The starting design was a 122-residue nanobody (VHH) set against a solute-binding protein family 3/N-terminal domain-containing protein from Spirochaeta lutea, with all three CDRs touching a patch of strands and adjoining loops. All structures and binding effects described here came from prediction, and none was measured in a laboratory. Residues are numbered sequentially along each chain, not by an antibody scheme.

Target sequence: MMAGSLIMSACSDSETRALDLPVEELIVTRGRFGVIQPHYARIHEEADSSSRVVDLVRRGGVVELIEAAPFETLERGSVDYWYSVAYSIVLPNGSPQSREGWIFGQDLVLFTTRARAQNASAQLGDGVYGHE

Starting nanobody: QVQLQESGGGLVQAGGSLRLSCAVSGSITSIPAMDWYRQAPGKQRELVASLFIDGIRDYADSVKGRFTITRDNAKNTVYLQMNSLKPEDTAVYYCHALFLPKSERQEMEDYWGQGTQVTVSS

Backbone model:
Amino acid sequence: MMAGSLIMSACSDSETRALDLPVEELIVTRGRFGVIQPHYARIHEEADSSSRVVDLVRRGGVVELIEAAPFETLERGSVDYWYSVAYSIVLPNGSPQSREGWIFGQDLVLFTTRARAQNASAQLGDGVYGHE
Amino acid sequence: QVQLQESGGGLVQAGGSLRLSCAVSGSITSIPAMDWYRQAPGKQRELVASLFIDGIRDYADSVKGRFTITRDNAKNTVYLQMNSLKPEDTAVYYCHALFLPKSERQEMEDYWGQGTQVTVSS
């Protein structure tokens, strides 16, 4: 995978910064946890808005990022990545179930730790009237 | 299984109005989301409007203020009222539903209508 080299070479205006980033900071820059921003977001089977919708998740949901698609996509007027994420649902029998699927980055704000994502999630509930 | 049947497309002059209908087999109130998409020739299919089970509505920026999604639960029908139509609204419009079957697995299923053509002449 040469995504790192493309990002570093494609950023020739800022190539010095890209060359200075350690590998773990590249991962930290992307974030490992996301918080769902819109009232509802769609989870897709593939990194493609025309693919099957497998779940509907709510604002404030915390997801764990597994990977980013290796390409940017234009969706709803925004250029962003698709992310494969892990999330949990609760089945009718009360059992938790982990699932995976793709979500467009516009629907997420990313955080480096679960604790920060959980704090941000709690604040979304308090600030709903000031946002969409 | 869920079936979606669109109607109401046609040819209309710019500035005019159309109302699209999507008849849904089964109870519409148990469907987490109903959507309208459109696809113009040579373009990607785009989400136009959504109506969620709790009544929240969402619209693409290009249609805000002109299009309204509504539902009639008694008729199991979802509508897209399109006002102030522009030639760039020309597309095939698709009804789409997210359905959560009564099941221990809690797996959503999505369903599409066949599409209805809307053509806006200048």

Binder Asp35 (CDR1) formed a salt bridge with target Arg42, to which Ser50 (CDR2) also hydrogen-bonded. The binder's CDR2 residues Phe52, Asp54 and Ile56 covered target His39, Tyr40 and Leu56. CDR3 ran along target Arg52 to Leu56 and reached Leu91, Pro92 and Arg99. This design was the first template, the best design so far, on which each variant was built and against which it was compared.

With p.Asp110Asn in CDR3, predicted binding came out stronger than for the template. Asp110 had only rested against target Arg52. Asn110 kept that contact, added packing on target Val53 and hydrogen-bonded to its backbone, while binder Phe52 gained contact with target Arg42. An amide can donate a hydrogen bond where a carboxylate cannot, which may explain the gain. The variant became the template.

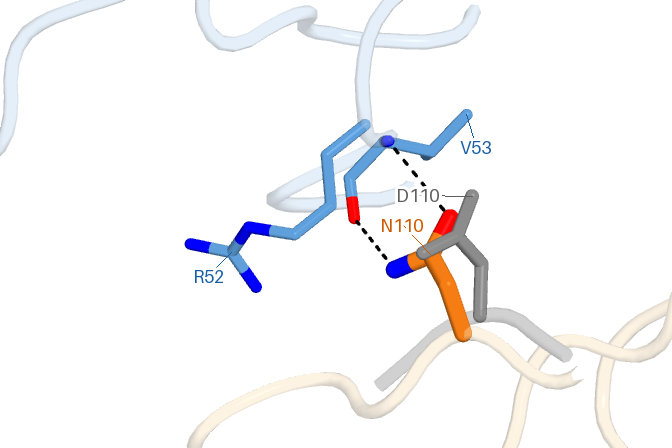
The p.Asp110Asn edit beside target Arg52 and Val53, with the old side chain gray, the new one orange and target residues blue. Throughout, dashed lines are the polar contacts of just the one model drawn; the text goes by what most predictions agree on, which may be fewer bonds.

Introduced into the template, p.Ala33Phe/p.Glu104Phe produced a large loss in predicted binding. Both original residues had only grazed the target. Phe33 (CDR1) now packed on target Tyr40 and Leu56, and Phe104 (CDR3) on target Leu91 and Pro92. However, the pose shifted, and despite new framework contacts, binder Asp54 lost target Tyr40 and binder Phe52 lost target Leu56. The added bulk may have displaced CDR2. Neither edit was kept.

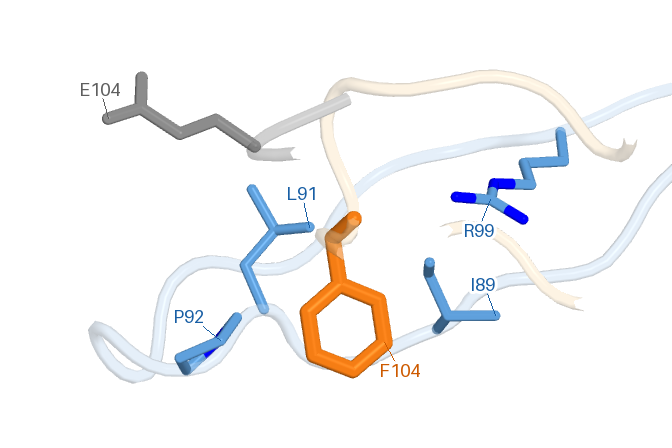
The p.Glu104Phe edit near target Ile89, Leu91, Pro92 and Arg99, with the old binder laid onto the new pose.

The model indicated that p.Ile31Pro/p.Pro32Glu strengthened the interface. These CDR1 contacts did not explain why: position 31 had no stable partner before or after, and position 32 still only brushed target Leu56. Elsewhere, binder framework residues Tyr37 and Arg45 gained hydrogen bonds with target Ser49, and Leu47 met target Arg42. Binder Phe52 left target Arg42, and binder Gln106 left target Leu91 and Pro92. Moving the proline may have reseated the binder. Both edits were carried forward.

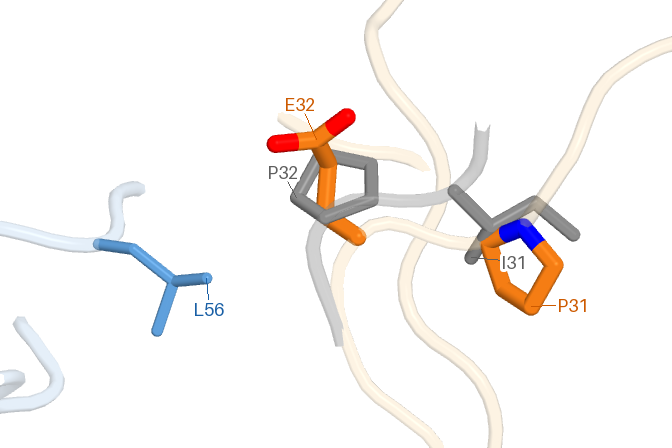
The p.Ile31Pro/p.Pro32Glu edits, shown with target Leu56.

Within CDR2 and CDR3, p.Asp54Ser/p.Met108Phe was predicted to disfavor binding. Ser54 preserved the aspartate's hydrogen bond and packing with target Tyr40. Phe108 packed on target Val54, Asp55 and Leu56 as methionine had, but lacked its backbone hydrogen bonds with target Arg52 and Val54. A rigid ring may fit this strand less well than a flexible chain, although the loss of charge at binder position 54 could also have mattered. The template was retained.

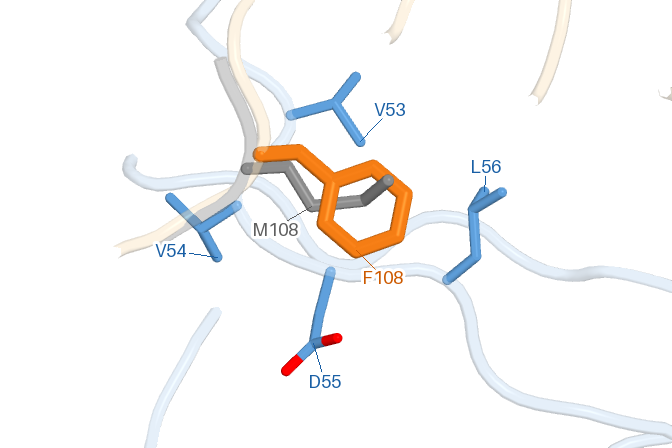
The p.Met108Phe edit against target Val53, Val54, Asp55 and Leu56.

After p.Asp35Tyr/p.Met108Ser, the binder was expected to bind far more loosely. The model could not place it reliably, so no new contacts could be read. The edits removed both the charge paired with target Arg42 and the nonpolar chain lying on target Val54 to Leu56. Either could have been responsible, and both were discarded.

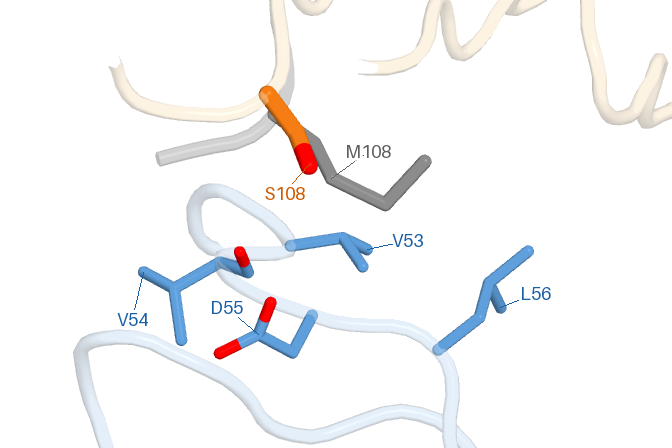
The p.Met108Ser edit near target Val53 to Leu56, with the variant laid onto the template's pose.

For p.Glu104Pro/p.Glu107Arg in CDR3, the direction of predicted binding was upward. Pro104 retained the packing on target Pro92 and the backbone hydrogen bond with target Arg99, and may have stiffened the loop. Glu107 had paired with target Arg52 but lay near the like-charged target Glu45. Arg107 instead formed a salt bridge with target Asp55 and hydrogen bonds to target Tyr87 and the Glu100 backbone, despite sitting near the positive Arg99. Binder Phe52 also regained target Arg42. The edits' contributions could not be separated, and both entered the template.

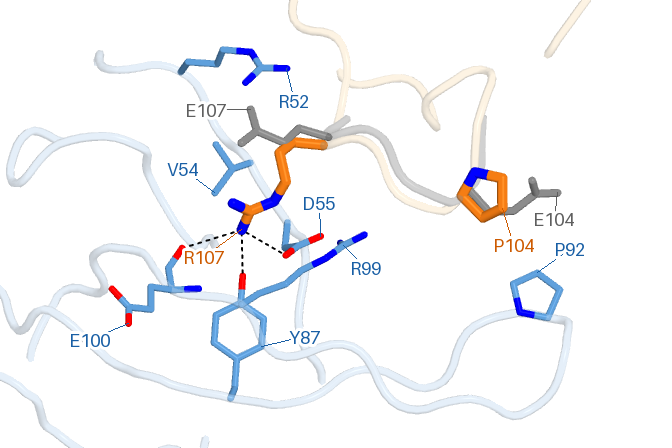
The p.Glu104Pro/p.Glu107Arg edits among target Arg52, Val54, Asp55, Tyr87, Pro92, Arg99 and Glu100.

With p.Asp35Trp, predicted binding came out far weaker. Tryptophan packed on target Arg42 and Leu56 but could not replace the salt bridge. Binder Ser50 and Phe52 also lost their contacts with target Arg42, and binder Arg105 its backbone bond with target Arg99. This single edit suggested that target Arg42 needed a compact, acidic partner more than extra nonpolar surface. It was not kept.

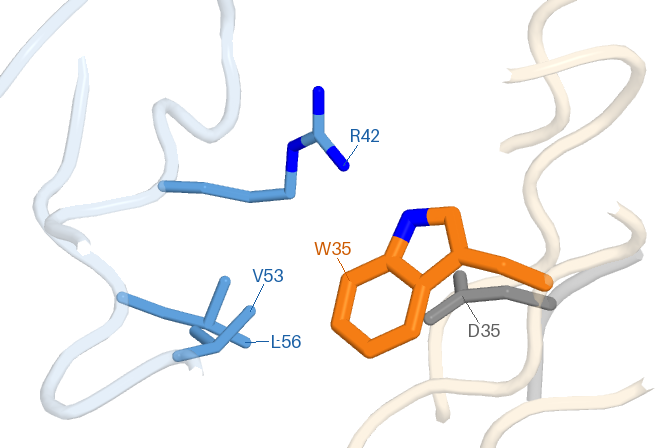
The p.Asp35Trp edit beside target Arg42, Val53 and Leu56.

Placed in the template, p.Asp35Asn/p.Phe52Ser produced a large drop in modelled binding. No dependable pose emerged. Asparagine preserved the size of Asp35 but not its charge, and serine removed the ring that had covered target Tyr40, Arg42 and Leu56. Both partners of Arg42 changed at once, so the cause stayed unassigned. The template stood.

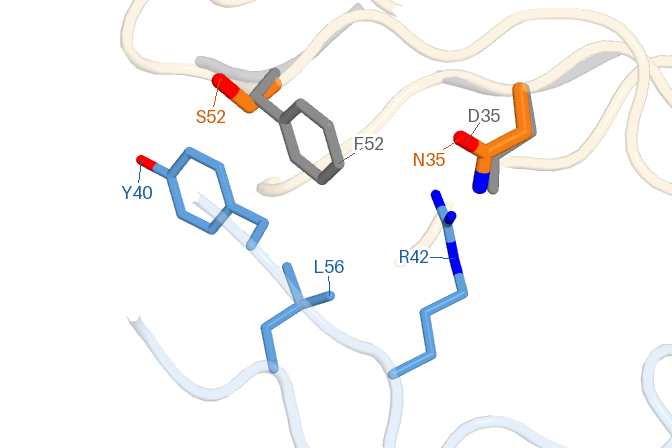
The p.Asp35Asn/p.Phe52Ser edits near target Tyr40, Arg42 and Leu56, with the variant laid onto the template's pose.

According to the model, p.Asp35Glu/p.Ile56His left the interface about as strong as before. Glu35 maintained the salt bridge with target Arg42, and His56 (CDR2) packed on target His39 and Tyr40 as isoleucine had. Binder Phe52 lost target Arg42, and binder Arg105 its bond with target Arg99. Charge thus appeared more important than exact length at position 35. The edits were not adopted.

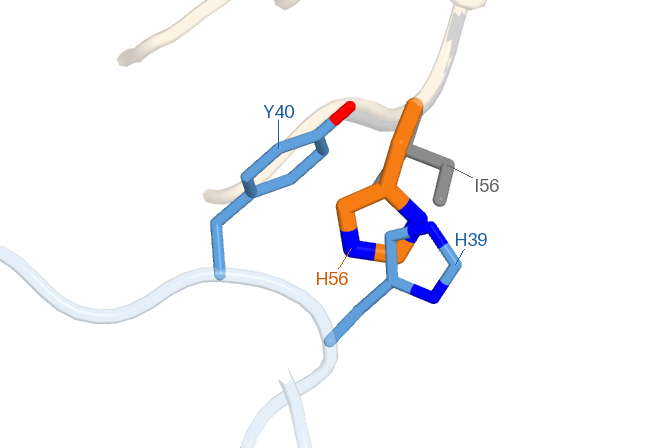
The p.Ile56His edit against target His39 and Tyr40.

Within CDR1 and CDR2, p.Glu32Ile/p.Phe52Leu strongly disfavored predicted binding. Ile32 turned a glancing contact with target Leu56 into packing. Leu52, however, reached only target Tyr40, giving up Arg42 and Leu56, and binder Asp54 stopped packing on Tyr40. Leucine was probably too small to span this surface, although its effect was not isolated. Both edits were dropped.

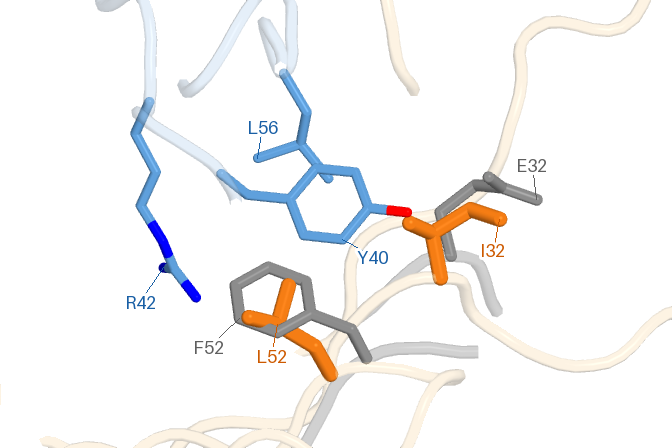
The p.Glu32Ile/p.Phe52Leu edits with target Tyr40, Arg42 and Leu56.

After p.Ser50Gly/p.Arg107Ser, the binder was expected to bind much as before. Gly50 lost the hydrogen bond to target Arg42, and Ser107 kept only the packing on target Val54. A new salt bridge from binder Asp58 to target Arg42, and relief of repulsion by target Arg99, may have compensated. The polar contacts of Arg107 therefore seemed dispensable in this setting. The template was unchanged.

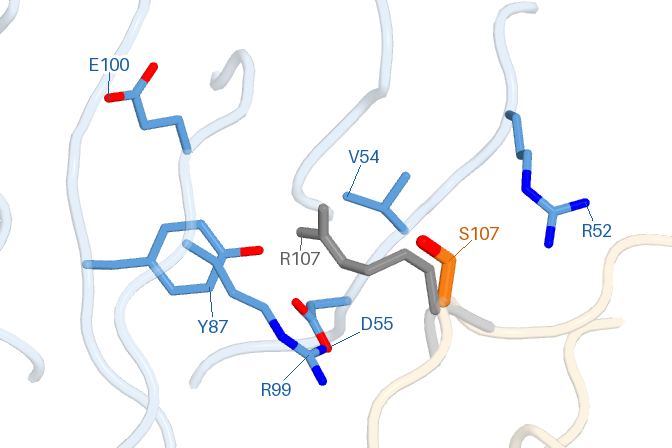
The p.Arg107Ser edit among target Arg52, Val54, Asp55, Tyr87, Arg99 and Glu100.

For p.Arg105Asp/p.Met108Leu in CDR3, predicted binding moved in no clear direction. Arg105 had packed on target Leu91 and made backbone hydrogen bonds with target Gln97 and Arg99, whereas Asp105 only skimmed the latter two. Leu108 lost target Leu56 but kept the packing on Val54 and Asp55 and the backbone bonds with Arg52 and Val54, suggesting that another aliphatic chain could serve here. Neither edit was carried forward.

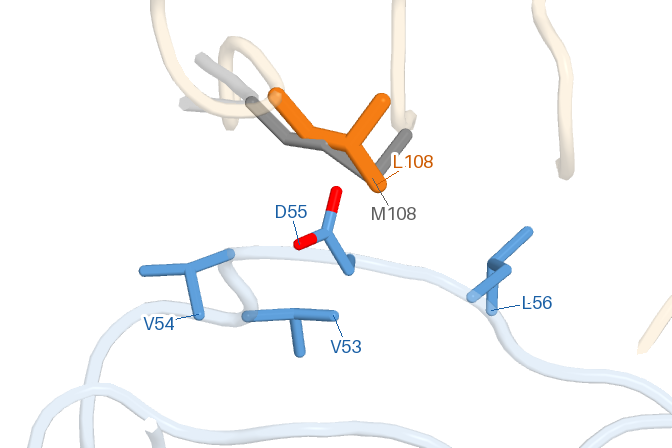
The p.Met108Leu edit against target Val53 to Leu56.

With p.Arg105Leu alone, predicted binding came out about equal to the template's. Leucine still packed on target Leu91, but the backbone hydrogen bonds with target Gln97 and Arg99 disappeared. Neither those bonds nor the positive charge appeared essential. Arg105 was retained.

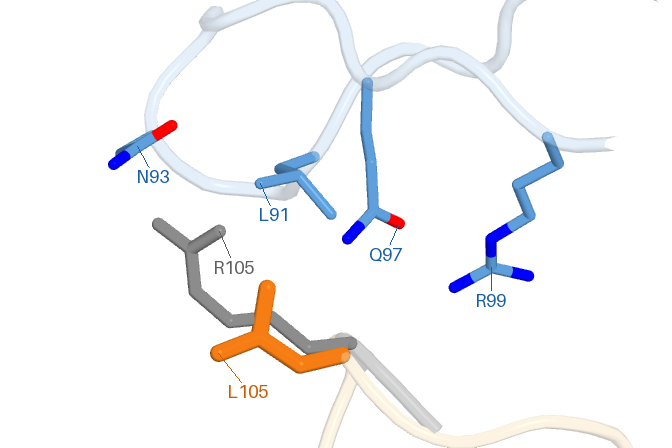
The p.Arg105Leu edit near target Leu91, Asn93, Gln97 and Arg99.

Introduced into the template, p.Met108Phe/p.Asn110Val produced a loss in predicted binding. This time Phe108 kept the methionine's backbone bonds as well as its packing. Val110, with no side-chain donor, touched only target Arg52 and lost both the packing and the hydrogen bond with target Val53. Binder Arg45 also left target Ser50, and binder Phe52 left target Arg42. The result fitted a role for the Asn110 amide, but a cost from Phe108 remained possible. The edits were discarded.

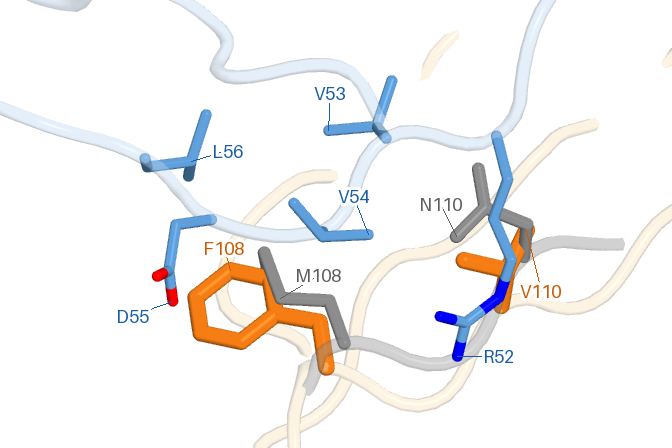
The p.Met108Phe/p.Asn110Val edits along target Arg52 to Leu56.

The model indicated that p.Ala33Gln/p.Asp35Glu greatly weakened the interface. Gln33 packed on target Leu56, which alanine had scarcely reached, and Glu35 kept the salt bridge with target Arg42, while binder Phe52 lost contact with that arginine. Because Glu35 had been tolerated alongside His56, crowding by Gln33 was a plausible cause, though it was not tested alone. The template stood.

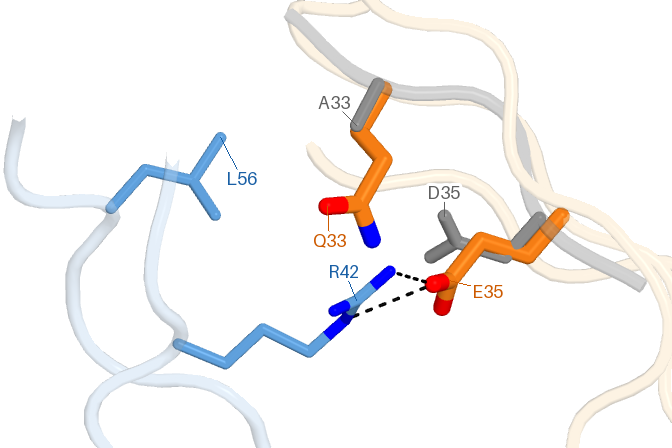
The p.Ala33Gln/p.Asp35Glu edits beside target Arg42 and Leu56.

The best design overall carried p.Ile31Pro/p.Pro32Glu/p.Glu104Pro/p.Glu107Arg/p.Asp110Asn. It was predicted to bind far better than the starting design, with a confidently modelled interface.

Final nanobody: QVQLQESGGGLVQAGGSLRLSCAVSGSITSPEAMDWYRQAPGKQRELVASLFIDGIRDYADSVKGRFTITRDNAKNTVYLQMNSLKPEDTAVYYCHALFLPKSPRQRMENYWGQGTQVTVSS

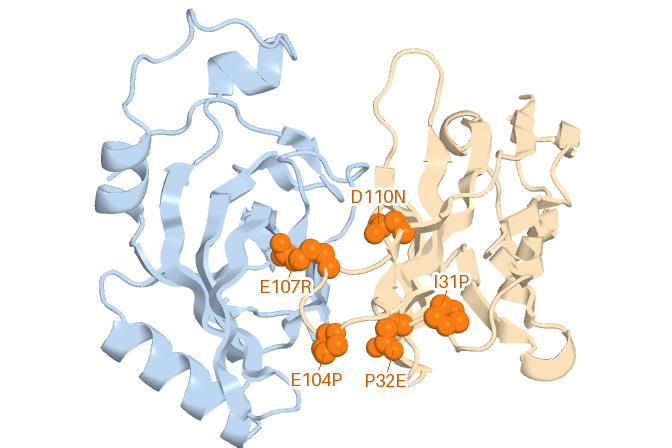
The final complex, with the target pale blue, the binder pale orange and side chains that differ from the start as orange spheres.

For this target, the predictions favored an acidic residue at binder position 35 to pair with target Arg42, and phenylalanine at 52 to span target Tyr40, Arg42 and Leu56. In CDR3 they favored methionine or possibly leucine at 108, backbone-bonded along target Arg52 to Val54, and asparagine at 110 to reach the target Val53 backbone. Pro31 with Glu32, and Pro104 with Arg107, were favored as pairs, while binder positions 50, 56, 105 and 107 tolerated the later substitutions tried. The changes to avoid were removing the charge at 35, shrinking Phe52, enlarging Ala33 and placing phenylalanine or serine at 108, although of these only tryptophan at 35 was tested on its own.